The target is a bacterial HPt domain-containing protein.

Target sequence: MVDFNEILSNLRNEYIQQVGKDISLLISRLKEGSFDEPDLRNIAHKIRGSAGTYGIPELSELAAKAEDELKKEKPSGELLKQIGEEMEKLYDKLKIGDKK

Starting minibinder sequence: SEEEEVERLYREVIRMWRELERLAIEVGDPELLEQLREYFEYYSKRYKEMAGWNDESIKETFRQQIHILRAFLKAVREELSQ

Computed backbone of the complex, before any changes:
């Protein structure tokens, strides 16, 4: 019997594991208010493009906010910290996902 | 070119959605068809939202979509071959 929900759930769990290193780095730097690192924009860019495909549009939206702020001439460290904290809460929830 | 690669990936995504629909109809499971409709509706909204994205983000999205669609197609093809 075929169940697309089950298939996507398994692929989503793999995605969460695969992105874990990048998203943890991004969260850490955002919470520090750091903005002068090209790697952060690349990481945010990747998550923006990928998270919604695995059914996590909220993470894609946070990554988009982070990417847009990091592109500014004078990014707000306070806004970056807020985005990082929100992203951390969401990511912690996602790690609890389907463990069975 | 970047535009050619984006267009090529999009055509592959659409081709895979069409094939998946054809095979899911052949399976004849109403629940599976409902899941397909819901996923297609969700992803179609995302494709429209991507209009303002840069090409690399669009390409990465389509590559991931292809990965998911391959898994769906593999499962449906295995069901039909039994």
């Amino acid at each position: 019997m075929v169940d697309f929900n089950e298939i996507l759930s398994n692929l989503r769990n793999e995605y969460i594991q695969q992105v874990g290193k990048d998203i943890s780095l991004l969260i850490s730097r955002l919470k520090e208010g750091s903005f002068d690192e090209p790697d952060l924009r690349n990481i945010a860019h990747k998550i923006r493009g990928s998270a919604g495909t695995y059914g996590i549009p909220e993470l894609s939206e946070l990554a988009a906010k982070a990417e847009d702020e990091l592109k500014k001439e004078k990014p707000s460290g306070e806004l970056l910290k807020q985005i990082g904290e929100e992203m951390e809460k969401l990511y912690d929830k996602l790690k609890i996902g389907d463990k069975k | 070119s970047e535009e050619e690669e984006v267009e090529r990936l999009y055509r592959e995504v659409i081709r895979m959605w069409r094939e998946l629909e054809r095979l899911a109809i052949e399976v004849g499971d109403p629940e599976l068809l409902e899941q397909l409709r819901e996923y297609f509706e969700y992803y179609s909204k995302r494709y429209k939202e991507m209009a303002g994205w840069n090409d690399e983000s669009i390409k990465e999205t389509f590559r991931q979509q292809i990965h998911i669609l391959r898994a769906f197609l593999k499962a449906v093809r295995e069901e039909l071959s039994q």

All structures and binding outcomes here are computed, not measured in experiments.

## Design 1: E41R, Q64I

Binder Glu41, in helix 2, has no lasting target contact, while Gln64, in helix 3, lies against target Ser50, Thr53 and Tyr54. Together the changes are predicted to improve binding over the start. Arg41 stays off the target, and Ile64 keeps the same neighbors, plausibly suiting the threonine methyl and tyrosine ring better than an amide does. Neither change is tested alone. Both carry forward, making this design the incumbent.

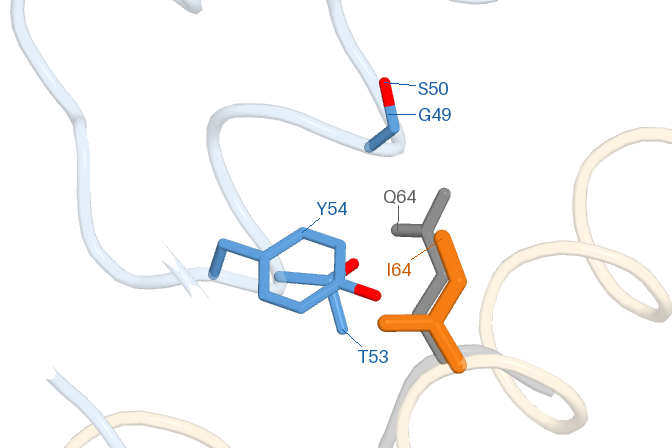
Q64I beside target Gly49, Ser50, Thr53 and Tyr54, with the old side chain gray, the new one orange and target residues blue. These views use one predicted model apiece and draw its polar contacts as dashes; some don't hold up in repeat predictions, and the text doesn't count them.

## Design 2: R46L, I68V

In helix 2, Arg46 hydrogen-bonds to the backbone of target Gly49 and touches Gly52 and Thr53. Ile68, in helix 3, meets target Leu8, Leu11 and Tyr54. The pair is expected to reduce affinity, so the incumbent stays. Leu46 cannot make the hydrogen bond and retains only Thr53. Val68 keeps its partners but may fill the space less completely.

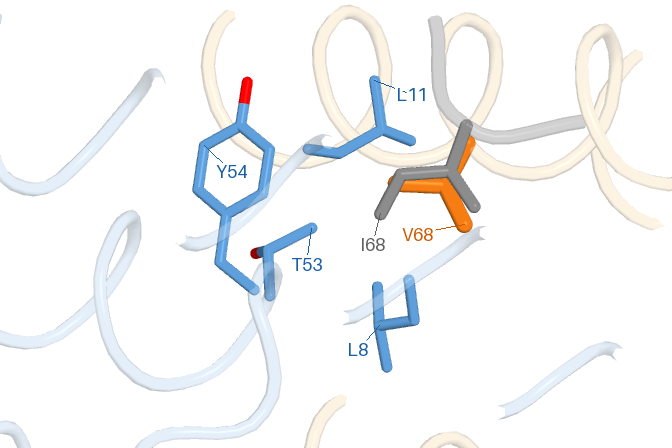
I68V with target Leu8, Leu11, Thr53 and Tyr54.

## Design 3: L36Y, Y43S, F72L

Binder Leu36 touches target Phe4, Tyr43 rests on target Thr53 and hydrogen-bonds to its backbone, and Phe72 covers target Phe4, Ile7 and Leu8. Predicted binding is about unchanged, and the incumbent remains. Tyr36 still meets Phe4, Ser43 loses contact, and Leu72 gives up Leu8. Binder Tyr39 takes over the hydrogen bond to Thr53, which may offset the losses.

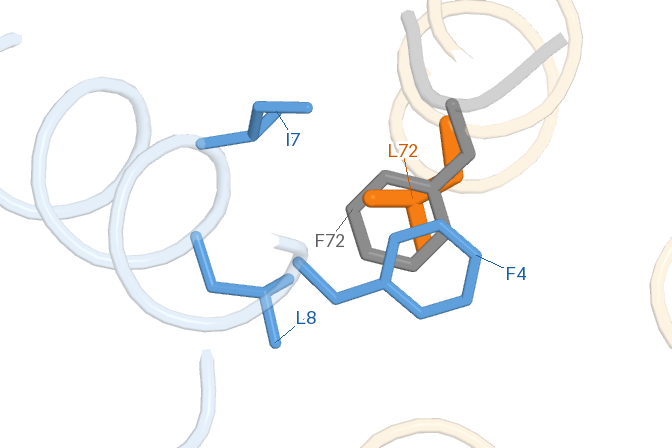
F72L with target Phe4, Ile7 and Leu8.

## Design 4: D29A, I68L

Asp29, in a binder loop, grazes target Met1, and Ile68 sits against target Leu8, Leu11 and Tyr54. This design is predicted to impair binding and is set aside. Ala29 is clear of the target, while Leu68 holds only Leu8. Leucine is the same size as isoleucine but branches farther from the backbone, so shape at 68 is the likelier cause.

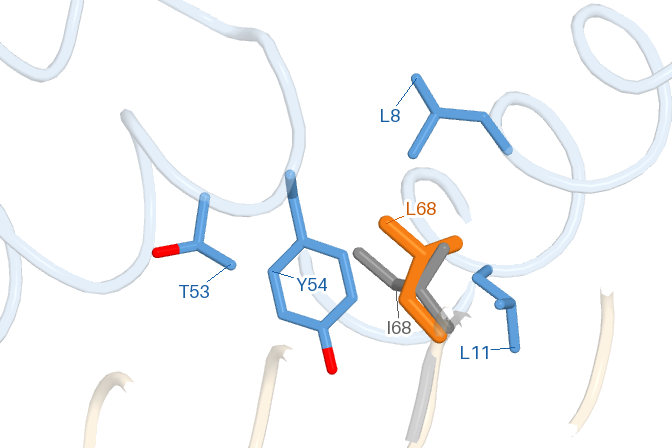
I68L near target Leu8, Leu11, Thr53 and Tyr54.

## Design 5: Y42R

Tyr42, in helix 2, lies across target Gly52 and Gly55 and hydrogen-bonds to the Gly52 backbone. Arginine here is expected to reduce affinity, leaving the incumbent in place. Arg42 finds no stable partner. Glycines leave the backbone exposed, and a flat ring probably covers that surface better than a flexible, charged chain.

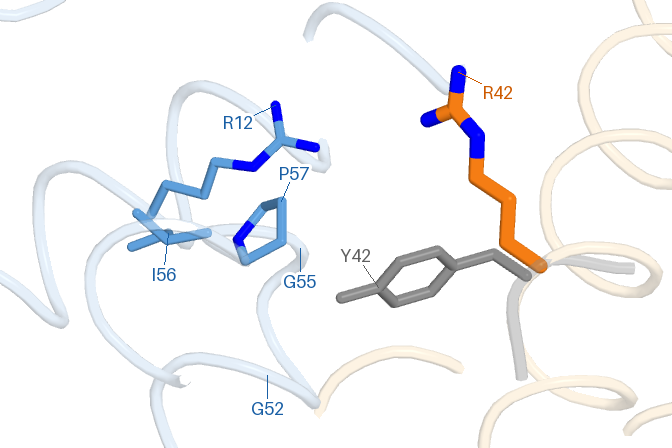
Y42R with target Arg12, Gly52, Gly55, Ile56 and Pro57.

## Design 6: I68W, A71I, F72W

These changes cluster in helix 3, where Ile68 meets target Leu8, Leu11 and Tyr54, Ala71 brushes Ile7 and Leu11, and Phe72 covers Phe4, Ile7 and Leu8. The combination is predicted to impair binding severely and is dropped. Trp68 adds Thr53, Ile71 remains marginal, and Trp72 lacks the Leu8 contact. Binder Gln35, Tyr42 and Arg46 also lose contacts, suggesting that the combined bulk shifts helix 2 against the target.

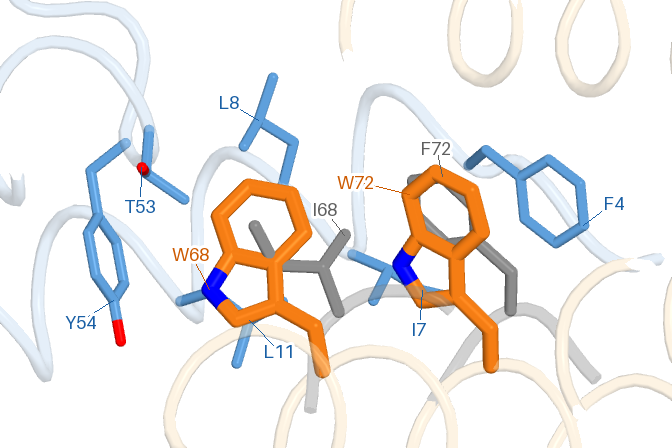
I68W and F72W among target Phe4, Ile7, Leu8, Leu11, Thr53 and Tyr54.

## Design 7: D29I

The binder's loop residue Asp29 has only a glancing contact with target Met1. With isoleucine, expected affinity is much the same, and the incumbent is kept. Ile29 does not engage the target, so this position seems to contribute little. That also points toward Leu68 as the problem in design 4.

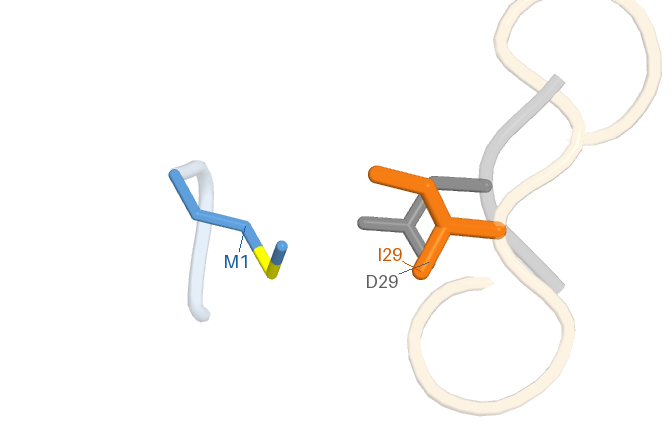
D29I near target Met1.

## Design 8: L36N, A71T

Leu36, in helix 2, rests against target Phe4, and Ala71, in helix 3, skims target Ile7 and Leu11. The changes have little predicted effect on binding and are not adopted. Asn36 still touches Phe4, and Thr71 sits more firmly on Ile7 and Leu11. Binder His67 loses Leu11 and Arg46 switches hydrogen-bond partners, so gains and losses may cancel.

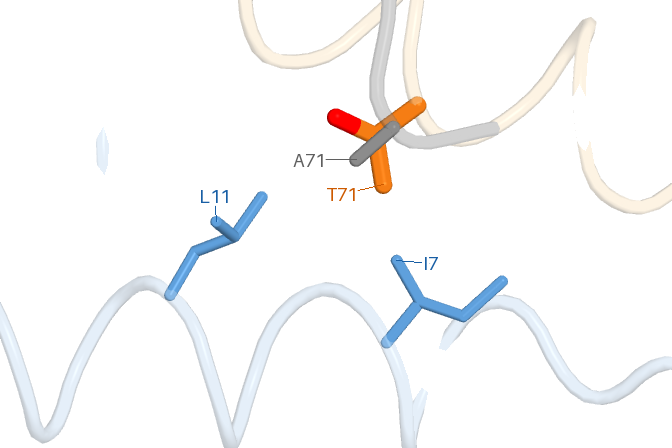
A71T beside target Ile7 and Leu11.

## Design 9: F72W

Binder Phe72 covers the hydrophobic patch formed by target Phe4, Ile7 and Leu8. Tryptophan is expected to enhance affinity. Trp72 keeps those partners and adds a hydrogen bond to the Phe4 backbone, while binder Ile68 gains Thr53. The indole offers a broad face and an NH donor, which apparently outweigh contacts lost by Gln35 and Arg46. The loss in design 6 thus probably involves the accompanying changes. F72W joins the incumbent.

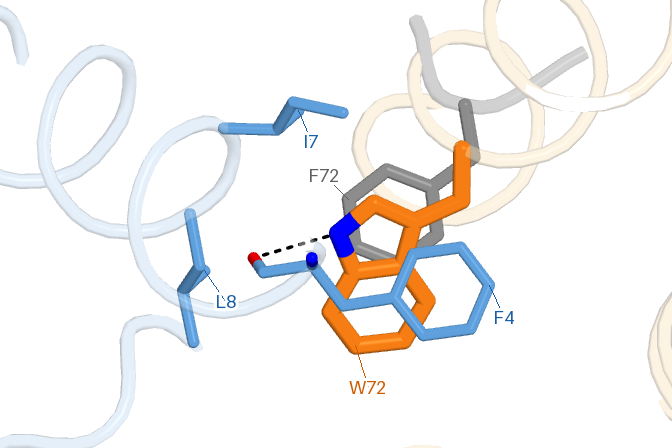
F72W against target Phe4, Ile7 and Leu8.

## Design 10: Q65T, I68L, E79W

Along helix 3, Gln65 grazes target Thr53, and Ile68 touches Leu8, Leu11, Thr53 and Tyr54. Glu79 meets target Val2 and hydrogen-bonds to the Met1 backbone. A large reduction in affinity is expected, so the incumbent holds. Thr65 stays marginal, Trp79 touches Met1 and Val2 without the hydrogen bond, and Leu68 loses Thr53 and Tyr54. Leucine again seems unable to span this site, though the other changes may contribute.

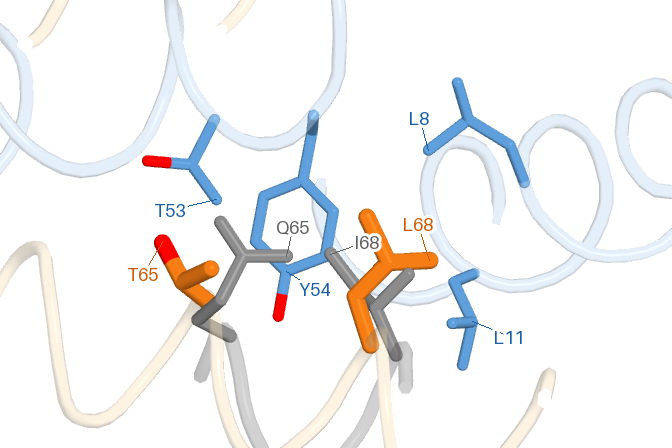
I68L and Q65T with target Leu8, Leu11, Thr53 and Tyr54.

## Design 11: Y42E, I68V

Binder Tyr42 hydrogen-bonds to the backbone of target Gly52 and lies on Gly55, while Ile68 links target Leu8 and Leu11 with Thr53 and Tyr54. These changes are predicted to impair binding, and neither is kept. Glu42 disengages, as arginine did, and Val68 loses Thr53. New hydrogen bonds from binder Asn54 and Thr61 apparently cannot make up for the lost coverage.

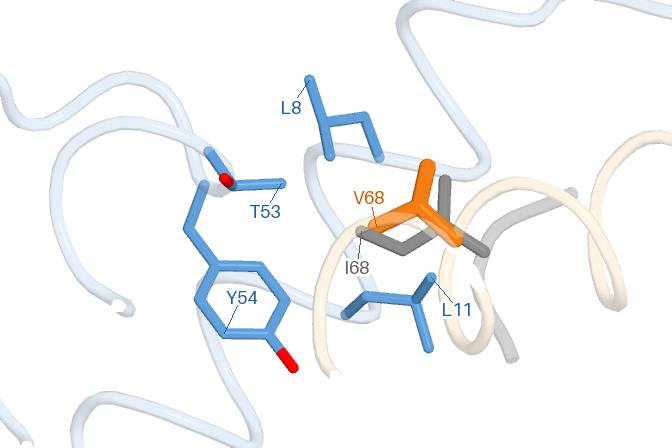
I68V beside target Leu8, Leu11, Thr53 and Tyr54.

## Design 12: V13I, Y39L, T61V

Val13, in helix 1, is away from the target. Tyr39, in helix 2, touches target Phe4, Asn5 and Leu8 and hydrogen-bonds to Asn5, while Thr61, in helix 3, brushes target Gly49 and Thr53. The set is predicted to improve binding. Ile13 makes no target contact and Leu39 only faint ones, but Val61 settles onto Gly49 and Thr53, and binder Tyr42 reaches target Pro57. A methyl in place of the hydroxyl at 61 may suit that close approach, though no change is isolated. All three enter the incumbent.

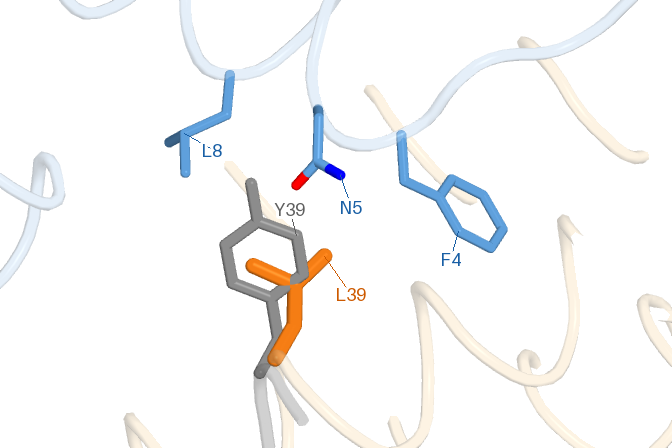
Y39L with target Phe4, Asn5 and Leu8.

## Design 13: L36M, A71W, W72I

Binder Leu36 touches target Phe4, and Ala71 skims Ile7 and Leu11. Trp72 covers Phe4, Ile7 and Leu8 and hydrogen-bonds to the Phe4 backbone. Affinity is expected to fall, so the incumbent stands. Met36 keeps Phe4 and Trp71 meets Leu11, but Ile72 retains only its nonpolar contact with Phe4. Losing the indole's reach and hydrogen bond is a likely cause.

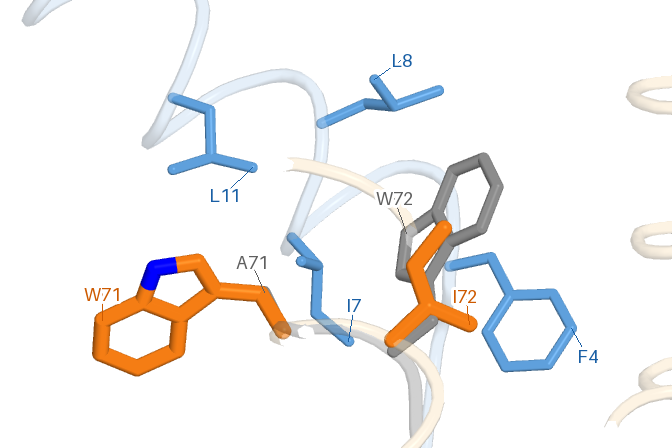
W72I and A71W near target Phe4, Ile7, Leu8 and Leu11.

## Design 14: I68Q, A71I, A75Y

In helix 3, Ile68 contacts target Leu8, Leu11, Thr53 and Tyr54, Ala71 grazes Ile7 and Leu11, and Ala75 touches Val2. The changes are predicted to impair binding greatly and are discarded. Gln68 keeps Leu11 and hydrogen-bonds to the Thr53 backbone but loses Leu8 and Tyr54. Ile71 meets Leu11, and Tyr75 adds Ile7. An amide probably fits poorly among these nonpolar side chains, although Ile71, also present in design 6, could share the blame.

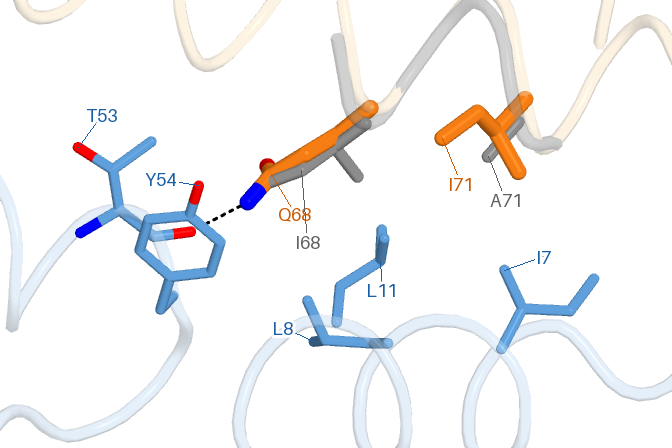
I68Q and A71I with target Ile7, Leu8, Leu11, Thr53 and Tyr54.

## Design 15: Q35K

Gln35, in helix 2, hydrogen-bonds to target Asp3 and the Phe4 backbone and lies against Phe4 and Asn5. Lysine leaves predicted binding roughly level, so the incumbent keeps glutamine. Lys35 only brushes Phe4 and Asn5, while binder Leu39 and Val76 close in on Phe4. That contact may compensate, or the lost hydrogen bonds may be worth little.

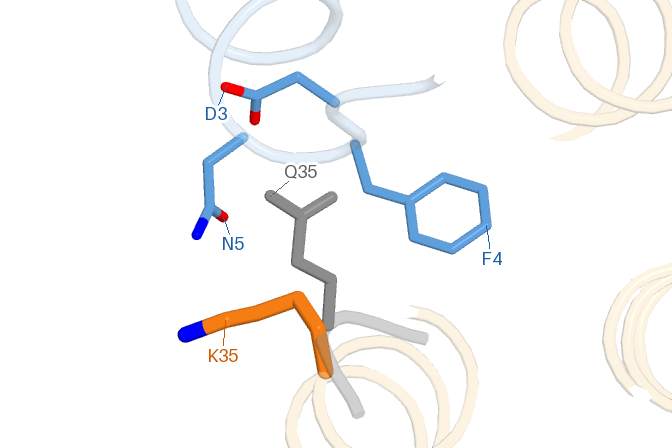
Q35K beside target Asp3, Phe4 and Asn5.

## Design 16: L36Y

Binder Leu36 is among the side chains surrounding target Phe4. No appreciable shift in affinity is expected from tyrosine, and the incumbent is retained. Tyr36 makes only slight contact with Phe4, while binder Ala24 and Leu39 move against it. The neighbors seem able to share this role, consistent with the tolerance seen in designs 3 and 8.

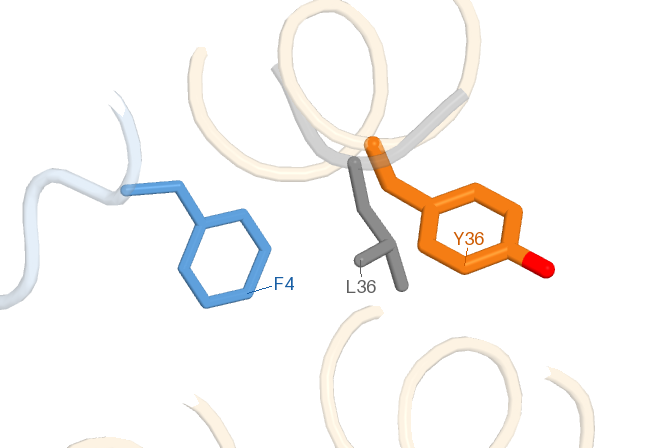
L36Y near target Phe4.

## The resulting binder

Design 12 is the best overall, carrying V13I, Y39L, E41R, T61V, Q64I and F72W. Its interface is confidently modelled, and it is predicted to bind far better than the start.

Final sequence: SEEEEVERLYREIIRMWRELERLAIEVGDPELLEQLRELFRYYSKRYKEMAGWNDESIKEVFRIQIHILRAWLKAVREELSQ

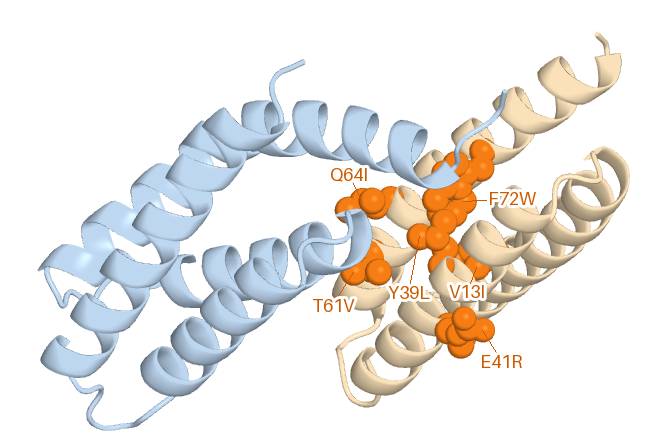
The whole final complex, with the target pale blue, the binder pale orange and side chains that differ from the start as orange spheres.

## What the target wants

The predictions favor a hydrophobic helix 3 face joining the target's Phe4, Ile7, Leu8 and Leu11 patch to Thr53 and Tyr54. Isoleucine is preferred at binder position 68: every design with valine, leucine, tryptophan or glutamine there fares worse, though always alongside other changes. Tryptophan at 72 is the only gain shown in isolation, pairing nonpolar coverage with a backbone hydrogen bond. Val61 and Ile64 appear in improved designs, suggesting branched nonpolar side chains for the surface from target Gly49 to Tyr54.

On helix 2, the predictions favor Tyr42 over the target's glycines, where arginine and glutamate both lose contact. Arg46 is worth keeping on weaker evidence. Binder Leu20, Leu32 and Leu36 surround target Phe4, and Trp53 and Ser57 meet target His45, but of these only position 36 is varied. It appears tolerant, as do 29 and 35. The main things to avoid are charge at 42, reshaping or adding polarity at 68, and enlarging 68, 71 and 72 together.